# Designing a minibinder against Rv2859c

The target is the bacterial putative glutamine amidotransferase Rv2859c.

Target sequence: MEEVRIQISGAQGRTARYEAAVRRAGGQPVVGFCPRPDLTCGGLLLCGGGDLAPAWYGAADRGSGPPDLDRDRSELALVRAYLSAGRPILGICRGLQVLNVALGGTLIQDLGDALRPFHQGERDLWHPICTAPGSLLHRLWGSRILINSAHHQAADRLGDGLRRTAWSEGGVTEAVEHSCLPVAAVQFHPERLDRTGEDTADGAPLFRWLTARAAG

Starting binder sequence: MRDLRKLTDAEIRRIQREIEAAVEETFAGPISSSKRTFKARWDAHDALARLWDALQEVLEENAARR

The two are predicted to dock like this:
Amino acid sequence: MEEVRIQISGAQGRTARYEAAVRRAGGQPVVGFCPRPDLTCGGLLLCGGGDLAPAWYGAADRGSGPPDLDRDRSELALVRAYLSAGRPILGICRGLQVLNVALGGTLIQDLGDALRPFHQGERDLWHPICTAPGSLLHRLWGSRILINSAHHQAADRLGDGLRRTAWSEGGVTEAVEHSCLPVAAVQFHPERLDRTGEDTADGAPLFRWLTARAAG
Amino acid sequence: MRDLRKLTDAEIRRIQREIEAAVEETFAGPISSSKRTFKARWDAHDALARLWDALQEVLEENAARR
């Protein structure tokens, strides 16, 4: 039996870790850059990247970085196609934000001086997050995990059907899950997490969740 | 001990929803400014999560007895 195909949307030259994570999880990566939906794939993975244009969530620009409008348009369409098909979606970093906006949510365009230094720097920053009891992340990693962070934006109002399933101090949303659909997203970078450190989360279970749901 | 087992499944689920709300509220405030505040916040979270898990075990035991 062939490996389940996972459509991956990301940036040229920046998808290798996502591809490797999908392969280790038993899936076949199908990588595209501003791709059209390919529903021969069983699931969708949205990679990290730059900021979405604020107009997509009805906001004026208040500290968002320069957008890639073609990527925005492509990834919003991918989310809608996979949601319509009832197929699993995993969003990572930017991918959480795209998922949220596609479902009608909004973004904090910049975390500001009080929060940003704990989430964005020259290298990945590390901090704990808590997980919501009964959530996917709680089942995978327990109530508390140490994760990597590399972002200045975050989800604000959550889109339709999403609930917050992890957060850090200051109320920053670190993960969301859909109440009915096999759809989850994280603000951190599980594709960069391995089991080399005792204190860090292992990112692999989340990719295994994606491939298992996509195969079934 | 036996008091938990006298709760109905509906009552247990209600308590679990209250715990879920309390966990979210525990982190709503500003970033901890001291070691003491940090520890208290995370200890409260850990305690609430343990209670949620214990209630879940009761629900699973009840389901297994049916």

All structures and effects on binding described here were computed, not measured.

## 1. W to I at position 42

In the starting binder, which served as the template for mutation, W42 lay against target P128, I129, C130 and R144, with a backbone hydrogen bond to R144. Isoleucine left predicted affinity about the same. It touched only R144, suggesting that the broad ring was dispensable in this pose.

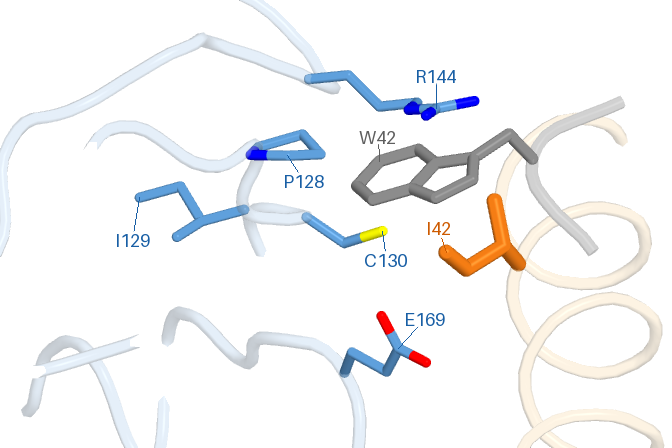
W (gray) to I (orange) at position 42, with target P128, I129, C130, R144 and E169 in blue. These views use one predicted model apiece and draw its polar contacts as dashes; the text follows the consensus of the predictions, so the two can differ.

## 2. G to A at position 29

G29, in the binder's loop, shared a backbone hydrogen bond with target G170. With alanine, the modelled interaction was about as strong. That bond disappeared, as did contacts from binder I31 and S32 to target E169, so these links apparently mattered little.

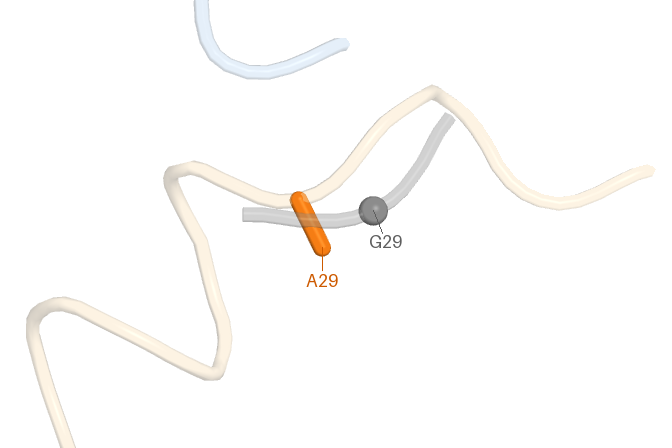
G to A at position 29, with the old binder overlaid on the new pose.

## 3. D to S at position 53

D53, on the binder's second helix, hydrogen-bonded to target H138. Serine was expected neither to help nor to hurt. It only grazed H138, while binder F27 gained a backbone bond to target G170.

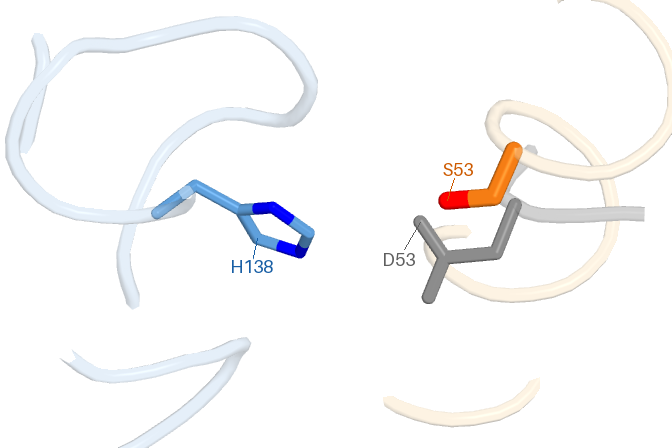
D to S at position 53, beside target H138.

## 4. H to R at position 45

Binder H45 rested on target C130 and S143 and hydrogen-bonded to the S143 backbone. Predicted affinity held steady with arginine. R45 kept C130 and formed a salt bridge with target E169, perhaps offset by lost hydrogen bonds, including those from binder S32 to E169.

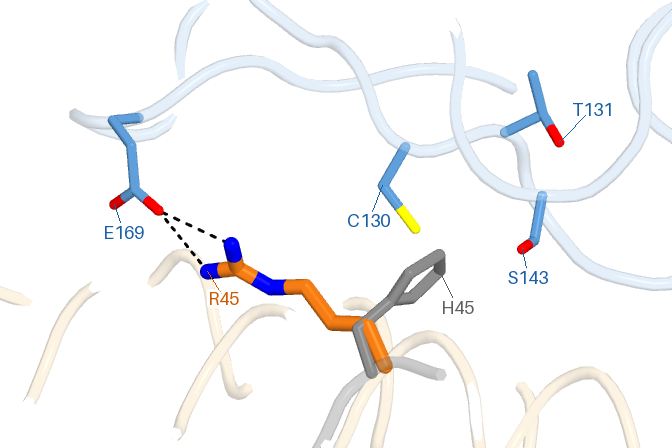
H to R at position 45, with target C130, T131, S143 and E169.

## 5. E to Q at position 20

E20, on the binder's first helix, touched target P133. The glutamine variant was about as likely to bind, by the model. Q20 scarcely reached P133, implying that neither the contact nor the charge was essential here.

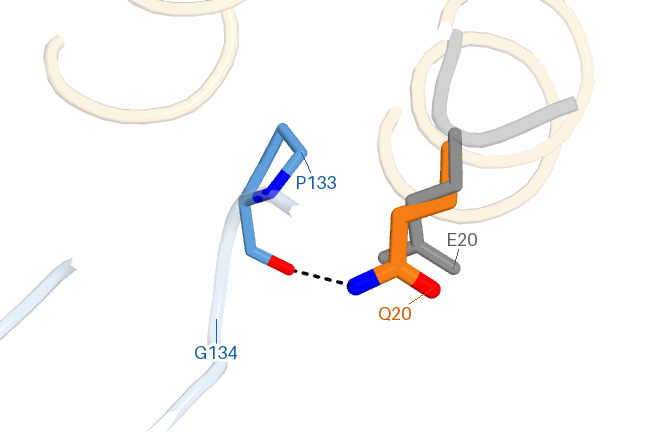
E to Q at position 20, near target P133 and G134.

## 6. D to P at position 53

Proline replaced binder D53, the hydrogen-bond partner of target H138. Predicted affinity fell. P53 made no lasting target contact, and binder W42 lost its backbone bond to target R144. Since serine was tolerated, proline probably hurt by disturbing the helix.

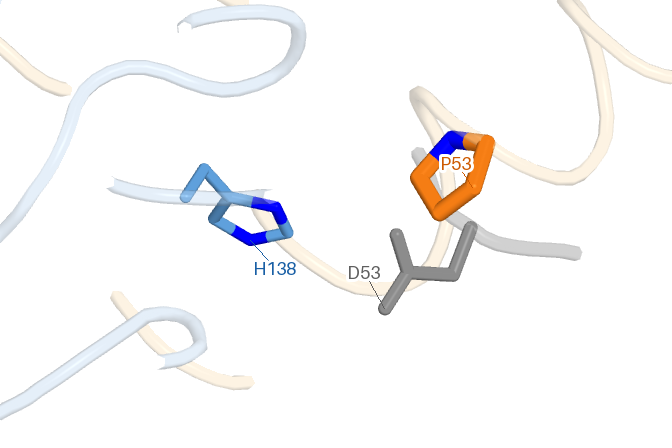
D to P at position 53, beside target H138.

## 7. G to K at position 29

Lysine took the place of binder G29, whose backbone bonded to target G170. The mutation was expected to make little difference. Like alanine, lysine found no stable partner, again suggesting that the bond was expendable.

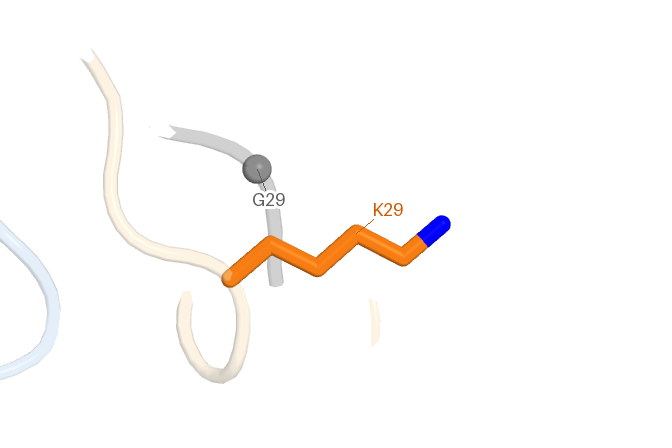
G to K at position 29, with the old binder overlaid on the new pose.

## 8. D to A at position 53

Alanine removed the binder carboxylate that bonded to target H138. Predicted affinity was essentially unchanged. As with proline, both the H138 contact and binder W42's bond to target R144 vanished, which points to backbone distortion as proline's problem. Binder F27 also gained a backbone bond to target G170.

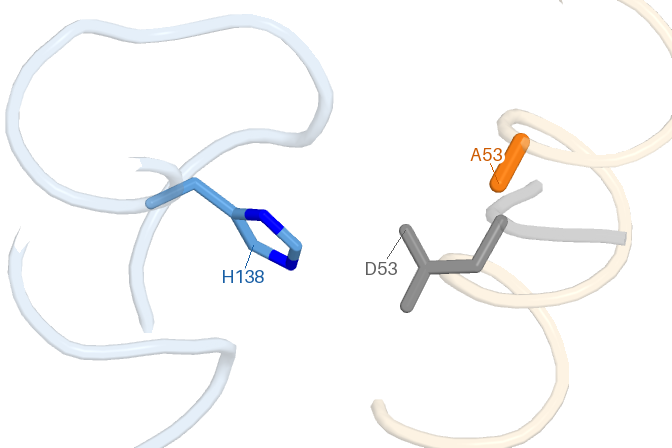
D to A at position 53, beside target H138.

## 9. F to L at position 27

Binder F27 lay against target C130, W167 and E169, with a backbone bond to G171. Leucine gave a modelled interaction of similar strength. The pose shifted and L27 kept only W167, so a smaller hydrophobic group seemed sufficient.

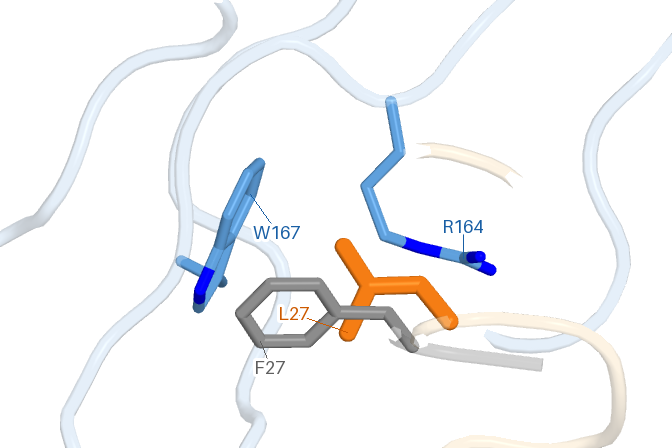
F to L at position 27, poses overlaid, with target R164 and W167.

## 10. E to L at position 24

Binder E24 formed a salt bridge with target R164 and leaned on W167. Leucine was expected to reduce affinity. Losing the charge pair is a plausible cause, but the binder could not be placed reliably, leaving its new contacts unknown.

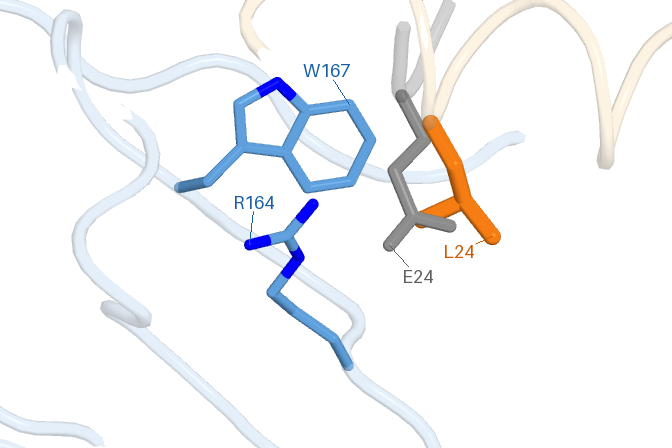
E to L at position 24, with target R164 and W167.

## 11. I to F at position 31

In the binder's loop, I31 touched target L115, F118 and E169. Predicted affinity hardly moved with phenylalanine. In a shifted pose, F31 met target I108, L115, G171 and V172, while binder S32 and R41 lost their polar links to E169. These changes may have cancelled.

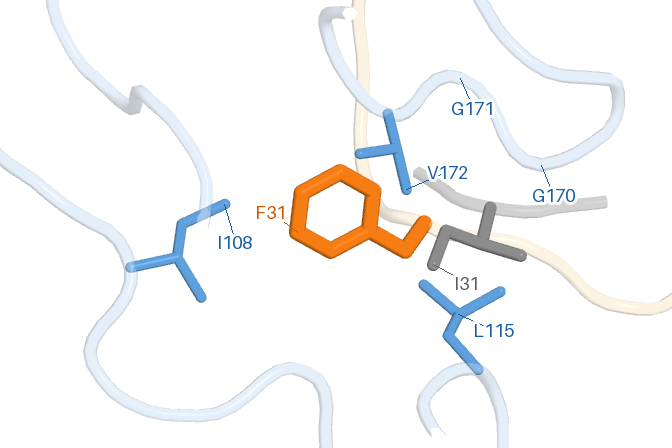
I to F at position 31, poses overlaid, with target I108, L115, G170, G171 and V172.

## 12. F to N at position 38

The template was still the starting binder, whose F38 sat against target P128 and E169. With asparagine, predicted affinity rose sharply, and this variant became the template.

N38 touched target E169 and hydrogen-bonded to its backbone. The pose shifted: binder S32 bonded to the backbone of target G170, binder W42 to that of target S168, and binder I31 reached target V172. Some contacts were lost, including binder E24's with target W167. Replacing a bulky ring with a small amide probably let the binder settle against the exposed backbone of this target loop.

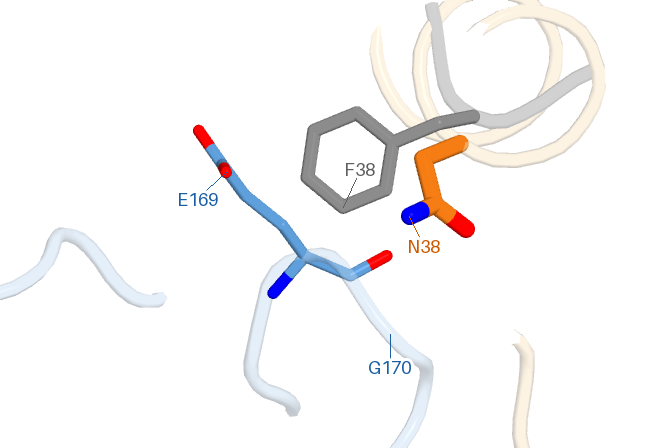
F to N at position 38, poses overlaid, with target E169 and G170.

## 13. H to N at position 45

In the new template, H45 touched target C130 and S143 and bonded to the T131 backbone. Asparagine made the modelled interaction much weaker. N45 kept C130 and the T131 bond but lost S143, and the binder's bonds to target S168 and G170 disappeared. The smaller side chain may have filled too little space to support the pose.

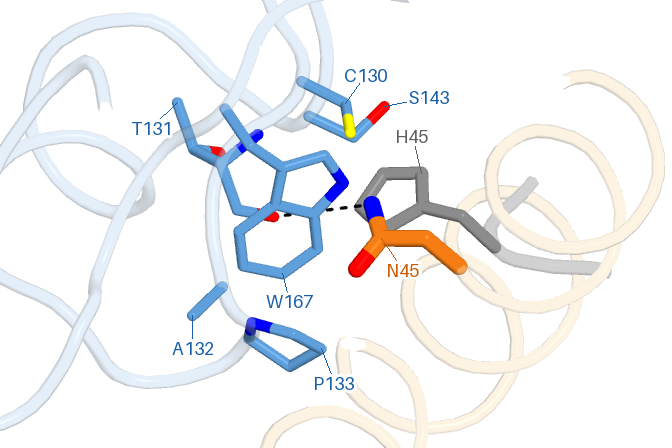
H to N at position 45, with target residues including C130, T131 and S143.

## 14. W to Y at position 52

Binder W52 covered target P133, G134 and H138. The tyrosine variant was far less likely to bind, by the model. Y52 retained P133 and G134 but missed H138, suggesting that spanning this patch takes the larger indole ring.

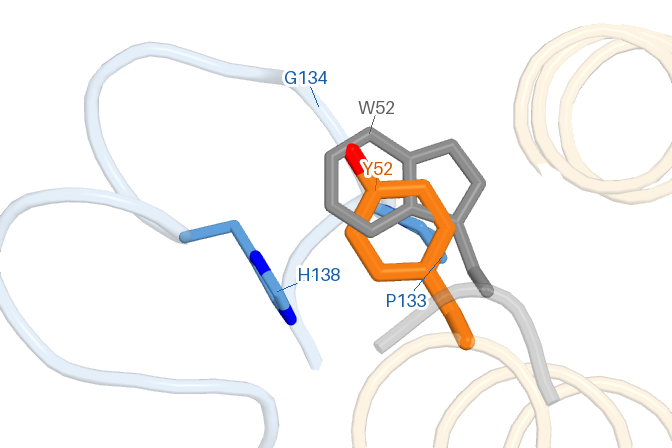
W to Y at position 52, with target P133, G134 and H138.

## 15. E to K at position 20

Binder E20 now only brushed target P133 and G134. Predicted affinity fell steeply with lysine. K20 made marginal contact with P133, and the binder's bonds to target S168 and G170 were lost. Charge reversal may have unsettled the pose, but the local contacts do not explain so large an effect.

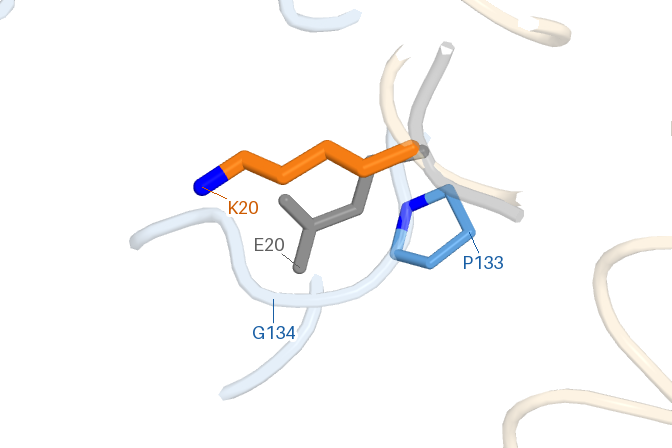
E to K at position 20, near target P133 and G134.

## 16. N to K at position 38

Binder N38 lay against target E169 and bonded to its backbone. Lysine was expected to hurt greatly. K38 gained a salt bridge with E169, but the bonds to the target backbone at S168, E169 and G170 all went. A short amide's fit seemed to matter more than pairing charges.

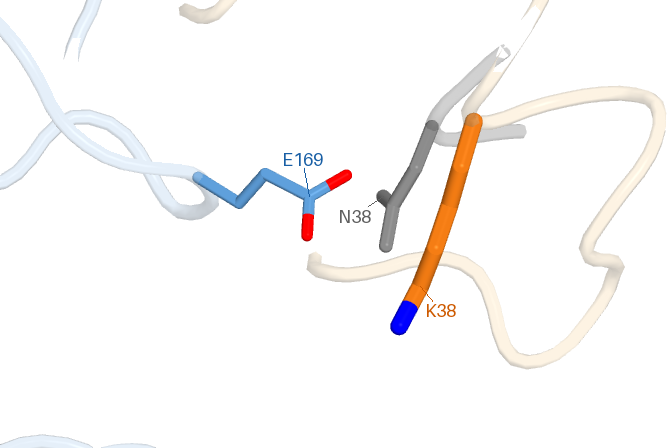
N to K at position 38, poses overlaid, with target E169.

## 17. H to Y at position 45

Tyrosine replaced binder H45, which contacted target C130, S143 and the T131 backbone. The modelled interaction got stronger, and this variant became the template. Y45 lay against all three residues and hydrogen-bonded to the backbones of both T131 and S143, while binder S33 gained contact with target L115. A longer, hydroxyl-tipped ring likely combined packing and bonding better than histidine or asparagine.

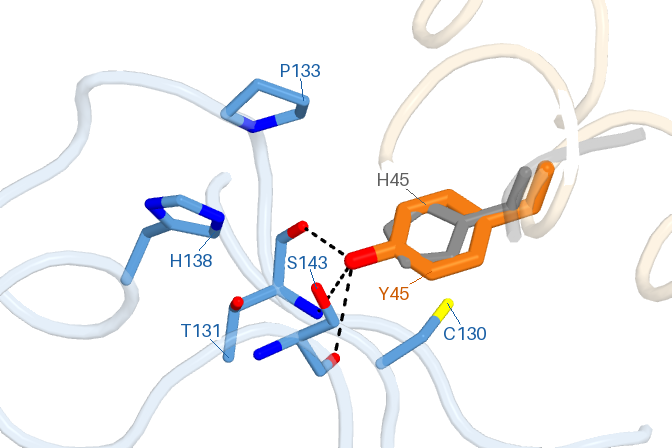
H to Y at position 45, with target C130, T131, P133, H138 and S143.

## 18. S to A at position 33

S33, in the binder's loop, touched target A114 and L115. Alanine left predicted affinity about level and was not kept. Both contacts survived, so the hydroxyl probably contributed little.

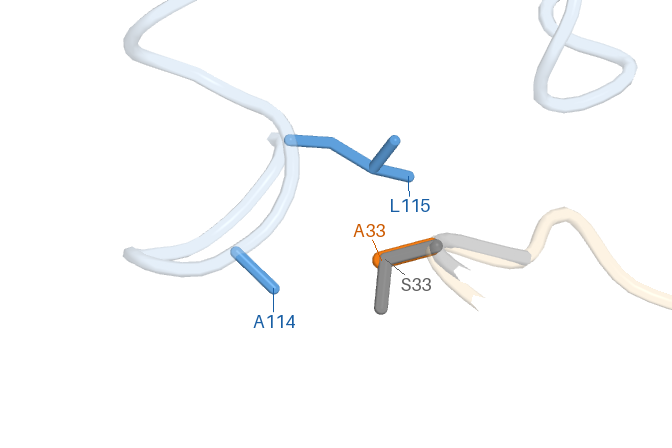
S to A at position 33, with target A114 and L115.

## What this target wants from a binder

The best design was variant 17, combining F to N at position 38 with H to Y at position 45. Its predicted affinity was far above the starting binder's, and its interface was modelled with confidence.

Final sequence: MRDLRKLTDAEIRRIQREIEAAVEETFAGPISSSKRTNKARWDAYDALARLWDALQEVLEENAARR

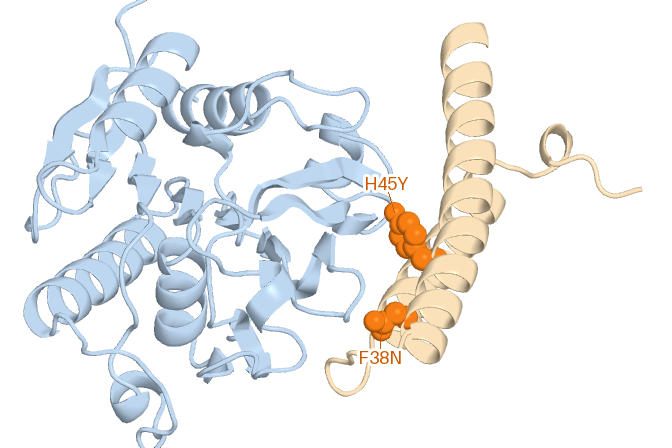
The final complex, with the target pale blue, the binder pale orange, and binder N38 and Y45 as orange spheres.

The predictions favor a small amide at binder position 38 beside target E169, tyrosine at 45 to bridge the target's T131 and S143 backbones, and tryptophan at 52 to span target P133, G134 and H138. In the favored pose, binder S32 and W42 also bonded to the target backbone at G170 and S168. Those bonds persisted in the final design while N38's own did not, so its value may lie in permitting the pose.

Hydrophobic binder residues supplied further packing, V23 and F27 on target W167 and I31 on target I108, L115 and V172, while binder D46 paired with target R144. Binder position 33 tolerated alanine. Positions 27, 29, 31, 42 and 53 accepted some substitutions, but were varied only in the starting template.

The predictions argue against asparagine at binder position 45, tyrosine at 52, lysine at 20 or 38, a return to phenylalanine at 38, and proline within the helix at 53. They also disfavor leucine at 24, though the structural reason is uncertain.